The starting design is a nanobody modelled against large ribosomal subunit protein eL33.

Target: MAKGVVIQFRRGRKTYTPRHFLIEIGGLKSREEAKKWVGKIVRWKSSGKKEKVISGKISAPHGKKGVVRAIFERGLPGQAIGTEVEIDGT

Starting nanobody: EVQLVESGGGLVQAGGSLRLSCVASGISIDDLEMAWYRQPPGNERDWVATIYLKLIFYADSVKGRFTVSRDNAKNTLYLQMNSLEPEDTATYYCWDEDNDIWGQGTLVTVSS

Modelled complex:
């Protein structure tokens, strides 16, 4: 079980992409290392009284350093920025 | 110079099928995250599908009806659209997510 941090909602010009996010995973040094994470399940858990779990998958590397793209089942709330996600091995 | 050119759009009856093509030039698409988006008249571009390597994601509204595929030898991305509904009427765009390059779009009109 690995950890990542939601760093931002993905923003594209002229696009509506509420389920797409960037995740930081520490220690990744190259696109090839990041490719090994593609397809892994990510889970974001809310911190409220009733825990919500929103699942997604890592979809592709992003840039050169420790960042991957992920697509979630549903959009994450804005409060998710800066919070952890759990990443499952497959 | 990198270009994406969509084709295959047209007028189709509800329940029908179309296959869209996106031909890339100036770059190989085999190691790129590519996507299909659509823009209904008067609306924002909505995500339809994303493909990277062998992994494909679909918007809920098209799951089970649309299929993305890629032919790396032809440097072409496809969108097979089945069971079309009037709500699928839109200009369809392919997008190279890694380089932020869009095609010019191909219009799909689904009549009832």
């Amino acid at each position: 079980m690995a950890k990542g941090v939601v760093i931002q909602f993905r923003r594209g010009r002229k696009t509506y992409t509420p389920r797409h996010f960037l995740i930081e995973i520490g220690g990744l040094k190259s696109r090839e290392e990041a490719k090994k994470w593609v397809g892994k399940i990510v889970r974001w858990k809310s911190s409220g009284k009733k825990e919500k779990v929103i699942s997604g998958k890592i979809s592709a590397p992003h840039g050169k350093k420790g960042v991957v793209r992920a697509i979630f089942e549903r959009g994450l709330p804005g409060q998710a920025i800066g919070t952890e996600v759990e990443i499952d091995g497959t | 110079e990198v270009q994406l050119v969509e084709s295959g759009g047209g007028l189709v009856q509800a329940g029908g099928s179309l296959r869209l093509s996106c031909v890339a030039s100036g770059i190989s698409i085999d190691d790129l995250e590519m996507a299909w988006y659509r823009q209904p008249p008067g609306n924002e571009r909505d995500w339809v599908a994303t493909i990277y390597l062998k992994l494909i994601f679909y918007a809920d509204s098209v799951k089970g009806r649309f299929t993305v595929s890629r032919d790396n030898a032809k440097n072409t991305l496809y969108l097979q659209m089945n069971s079309l509904e009037p709500e699928d009427t839109a200009t369809y765009y392919c997008w190279d997510e890694d380089n932020d390059i869009w095609g010019q779009g191909t219009l799909v009109t689904v009549s009832s």

Numbering is sequential along each chain. The nanobody's D31 (CDR1) forms salt bridges with target R31 and K35, while its E33 (CDR1), E97 and D98 (CDR3) pair with target R10, R69 or both. In CDR2, Y52 rests on target V38, A60 and P61, and F57 on target K57, S59 and I71. Framework residues cover the target's K14–T17 loop. All structures and binding effects here come from computed models, not measurements.

## Design 1

Y52R+F57L+Y58Q+D100E is expected to weaken the complex greatly. No reliable bound arrangement emerges. Both CDR2 aromatics that lie against the target are replaced, and R52 brings positive charge near target R31. Either could hurt, but the mutations cannot be separated here.

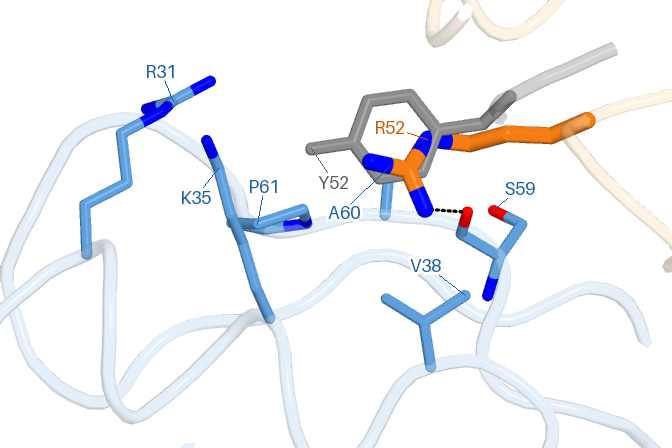
Y52R near target R31, V38, A60 and P61, with the old side chain gray, the new one orange and target residues blue. In every panel, a dashed line is a polar contact in that particular model; the text goes by what most predictions agree on, which may be fewer bonds.

## Design 2

K54T+W95E favors binding in the prediction and becomes the incumbent. CDR2 position 54 has no steady contact before or after, and CDR3 position 95 gives up a faint touch on target T15. Framework W47 gains packing on target T17. The contacts explain little, though a more negative binder may suit this basic surface.

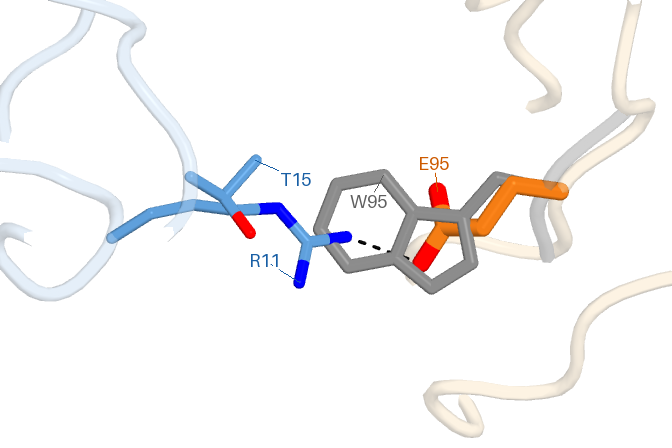
W95E with target R11 and T15.

## Design 3

L53V+Y58S+D98S+D100G produces much looser predicted binding than the incumbent. D98 had bridged target R31 and R69, whereas S98 only grazes R69. The other positions had little or no contact, so the lost salt bridges are the likeliest cause.

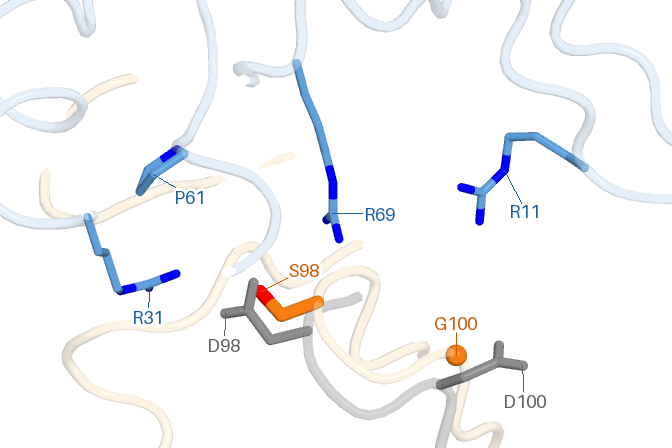
D98S and D100G with target R11, R31 and R69.

## Design 4

E33I+T50S+L55N+E95W is expected to destabilize the complex severely. The model cannot place it convincingly. Isoleucine cannot reproduce E33's hydrogen bond to target S59 or its salt bridge with target R69, but two lightly contacting CDR2 residues and position 95 change too, leaving the cause open.

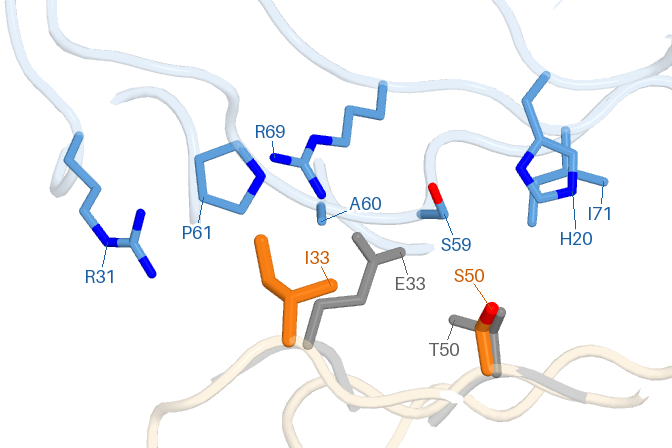
E33I and T50S with target H20, S59, A60, R69 and I71.

## Design 5

E33S+L55Y+I56E+E95W is predicted to favor binding, and all four mutations carry forward. Where L55 only brushed the surface, Y55 packs on target V38 and G39 and hydrogen-bonds to the V38 backbone, a plausible source of the gain. E56 has no steady contact, and W95 just reaches target R10. The binder's E97 gains packing on target R10 and R69.

S33 gives up the glutamate's polar contacts, so those are dispensable here. Design 4 may instead have suffered from isoleucine itself or from its CDR2 mutations.

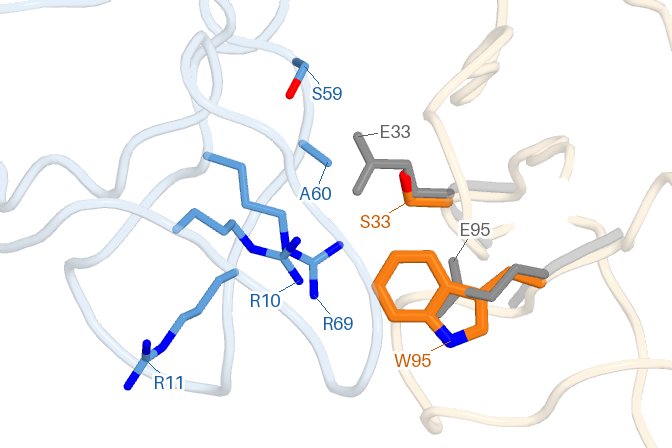
E33S and E95W with target R10, R11, S59, A60 and R69.

## Design 6

D31W+E97V gives far looser predicted binding than the incumbent. No dependable pose is found. D31 paired with target R31 and K35, and E97 with target R10 and R69. Hydrophobic replacements probably leave those charges without partners.

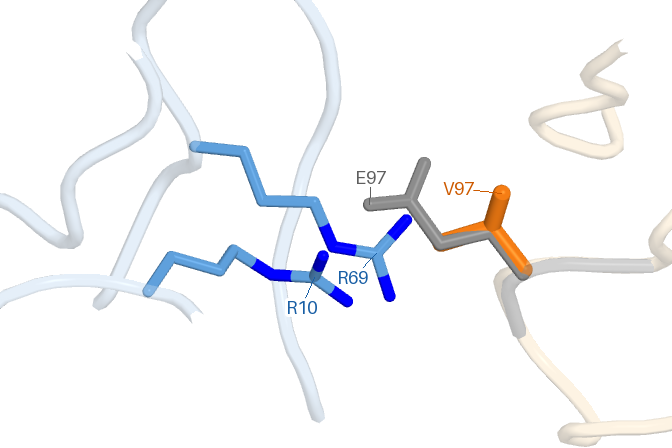
E97V laid onto the earlier design's pose, with target R10 and R69.

## Design 7

Y52H+Y55K+Y58A+D98K should weaken the complex sharply, according to the model. Its placement is unresolved. Both tyrosines on target V38 are replaced, and K98 puts a positive charge where aspartate paired with target R31 and R69. Lost packing and repulsion could both contribute.

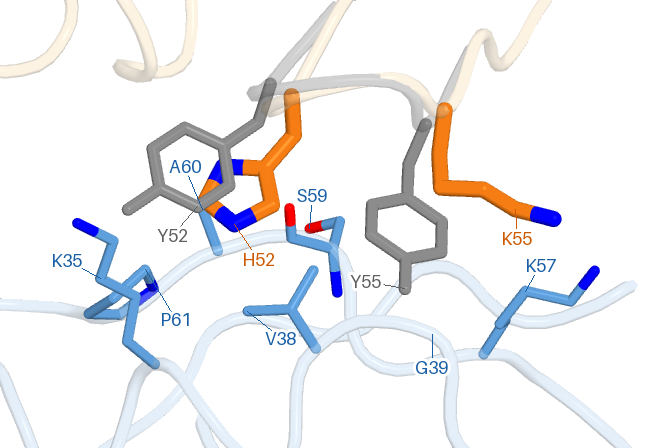
Y52H and Y55K laid onto the earlier design's pose, with target K35, V38, G39, A60 and P61.

## Design 8

Y52L+E97R strongly disfavors binding in the prediction. Again there is no trustworthy pose. Leucine removes the ring spanning target K35, V38, A60 and P61, while arginine reverses the charge facing target R10 and R69. Their separate costs are unknown from this pair.

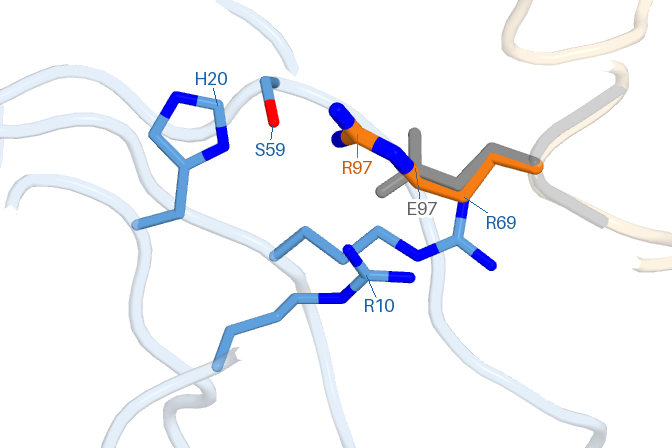
E97R laid onto the earlier design's pose, with target R10 and R69.

## Design 9

F57S+E97D produces looser predicted binding than the incumbent. D97 keeps both salt bridges, though it no longer packs on target R10. S57 retains only a faint touch on target I71, and the binder's Y55 trades its backbone hydrogen bond for packing on target K57 and S59. With the charge preserved, the missing phenyl ring looks the likelier cause.

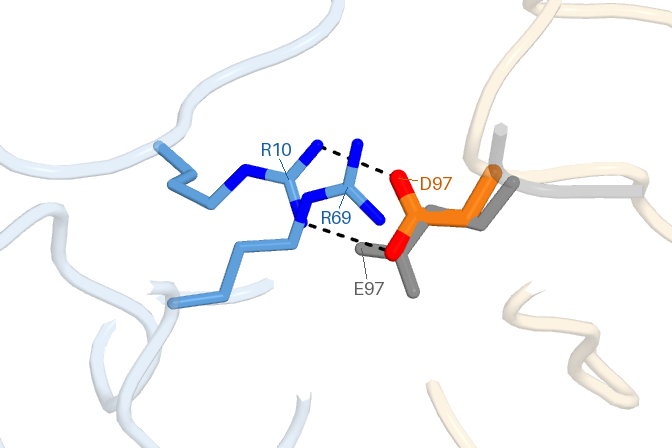
E97D with target R10 and R69.

## Design 10

D31F+Y52F+Y55F+F57W is expected to weaken the complex greatly. The binder finds no clear placement. CDR2 stays aromatic, but loses two hydroxyls and gains bulk at 57, while F31 cannot form salt bridges with target R31 and K35. That makes this a poor test of any single ring swap.

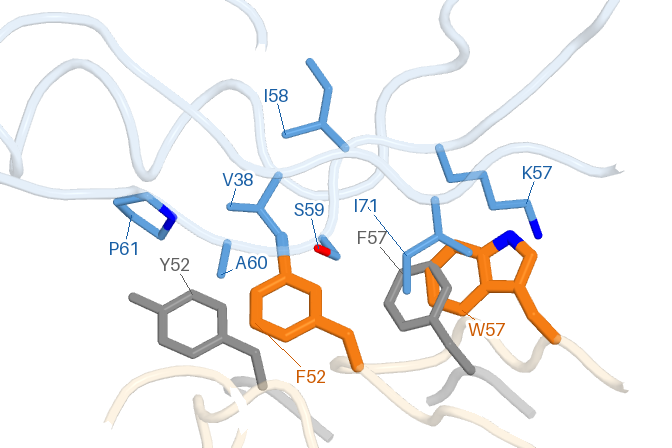
Y52F and F57W with target V38, K57, S59, A60, P61 and I71.

## Design 11

Y52H+A59G+E97T+D98T heavily disfavors predicted binding. No convincing complex forms in the model. The threonines remove both CDR3 charges facing target R69, and histidine offers a smaller, more polar ring to target V38 and P61. The binder's A59 had only grazed target R19, so it seems a lesser suspect.

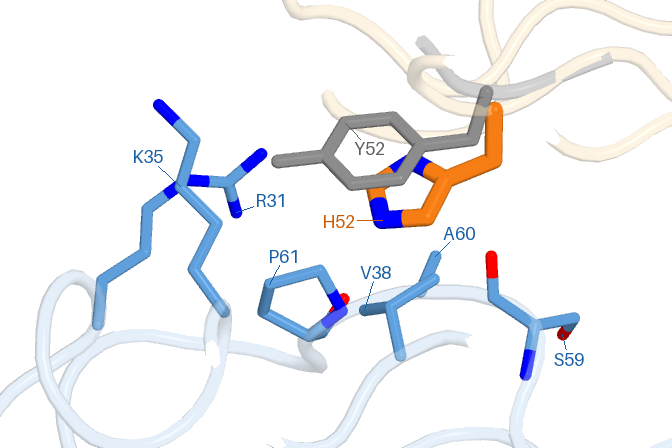
Y52H laid onto the earlier design's pose, with target V38, A60 and P61.

## Design 12

D31E+F57R+E97T+D98G yields much looser computed binding than the incumbent. The pose is uncertain. E31 keeps its charge, but the same two CDR3 acids disappear, and arginine replaces the ring lying on target K57, plausibly adding repulsion.

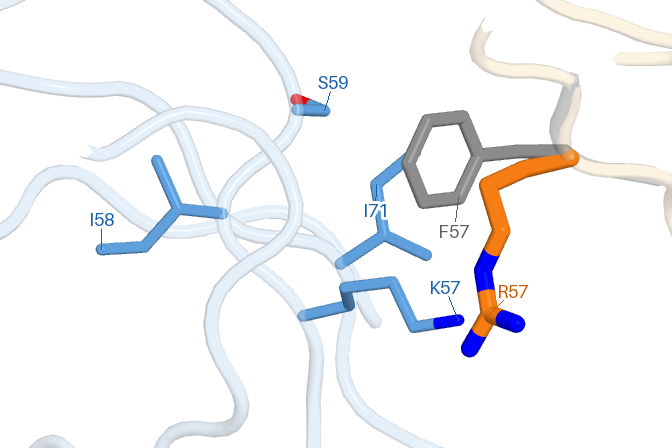
F57R laid onto the earlier design's pose, with target K57, S59 and I71.

## Design 13

Y52L alone is expected to weaken the complex drastically. It leaves no reliable pose, so this mutation could have sufficed to sink design 8. Hydrophobicity is evidently not enough: tyrosine's broad, flat side chain probably covers target K35, V38, A60 and P61 in a way branched leucine cannot.

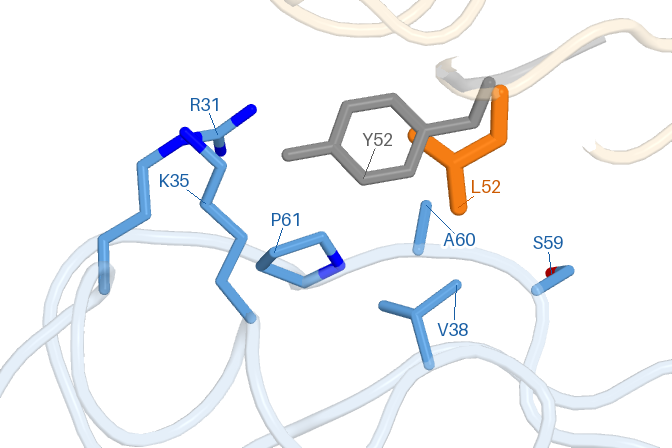
Y52L laid onto the earlier design's pose, with target K35, V38, A60 and P61.

## Design 14

D31N+E97R is predicted to disfavor binding strongly. The model settles on no credible arrangement, even with Y52 intact. Asparagine keeps aspartate's approximate shape without the charge for target R31 and K35, and R97 would face target R10 and R69. Lost charge complementarity is the natural inference.

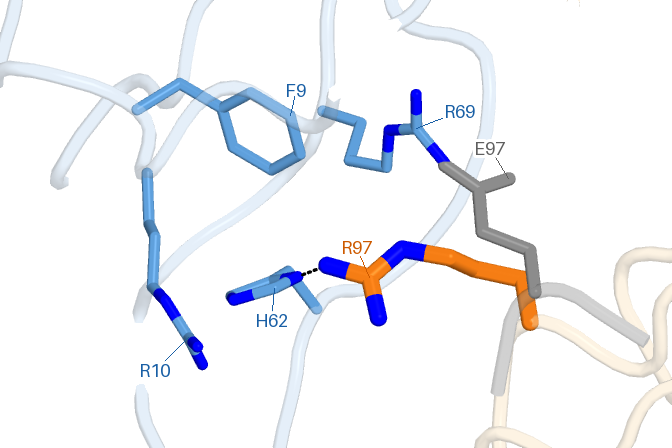
E97R with target R10, H62 and R69.

## Design 15

W95E produces tighter predicted binding and becomes the incumbent. Tryptophan only skimmed target R10, whereas glutamate forms a salt bridge with target R11, which also gains a hydrogen bond from framework Y37. The binder's E97 lets go of target R10 and adds a backbone hydrogen bond to target R69, while its D98 loses the bridge to R69.

This isolates the benefit of E95 in the present background. It had no steady contact in design 2, so its pairing appears to depend on the surrounding residues.

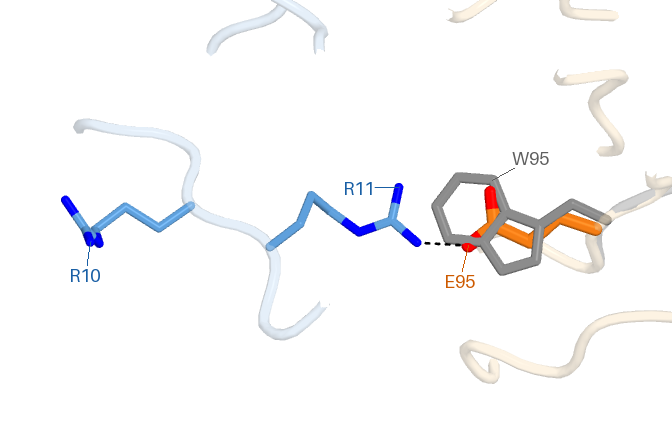
W95E with target R10 and R11.

## Design 16

F57L is expected to weaken the complex. Leucine still packs on target S59 and I71 but loses target K57. Elsewhere, the binder's Y55 loses its hydrogen bond to target V38, L53 comes off target K35, and D60 loses its salt bridge with target R19. Since the Y55 bond also vanished in design 9, F57 may help position the CDR2 loop.

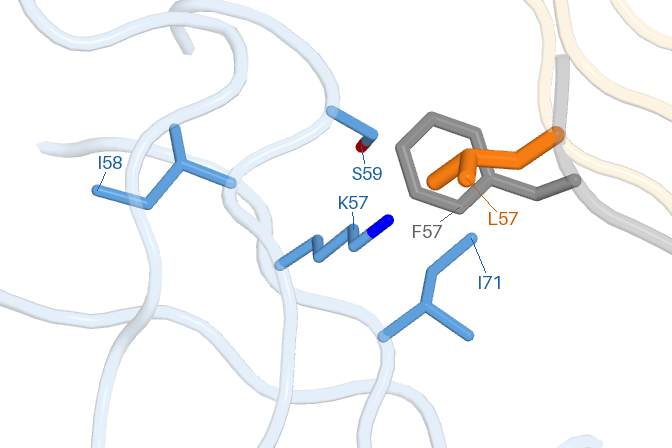
F57L with target K57, S59 and I71.

## The final design and what the target wants

The best overall is design 15, which differs from the start by E33S+K54T+L55Y+I56E+W95E. Its predicted binding is far better than the start's, with moderate confidence in the modelled interface.

Final nanobody: EVQLVESGGGLVQAGGSLRLSCVASGISIDDLSMAWYRQPPGNERDWVATIYLTYEFYADSVKGRFTVSRDNAKNTLYLQMNSLEPEDTATYYCEDEDNDIWGQGTLVTVSS

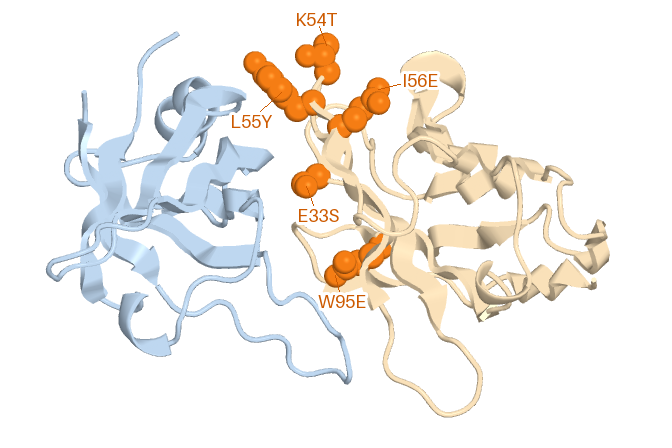
The final complex, with the target pale blue, the binder pale orange and side chains that differ from the start as orange spheres.

The predictions favor an aromatic CDR2 supported by acidic residues. Y52 covers the target's V38/A60/P61 patch, Y55 reaches the target's V38 backbone, and F57 lies across target K57, S59 and I71. Single mutations support Y52 and F57 directly, while Y55 arrived with other changes.

Among the acids, D31 pairs with target R31 and K35, E95 and D100 with R11, E97 with R69, D98 with R31, and D60 with R19. Only E95 was tested alone, and position 33 can do without its charge. Framework Y37, R45, W47 and W102 complete the interface around target K14–T17, H20 and I71, but were never varied.

Avoid leucine at 52 or 57, and be wary of other replacements for those rings. Every design that removed or reversed the charge at 31, 97 or 98 was predicted to bind much worse, although always with other mutations present.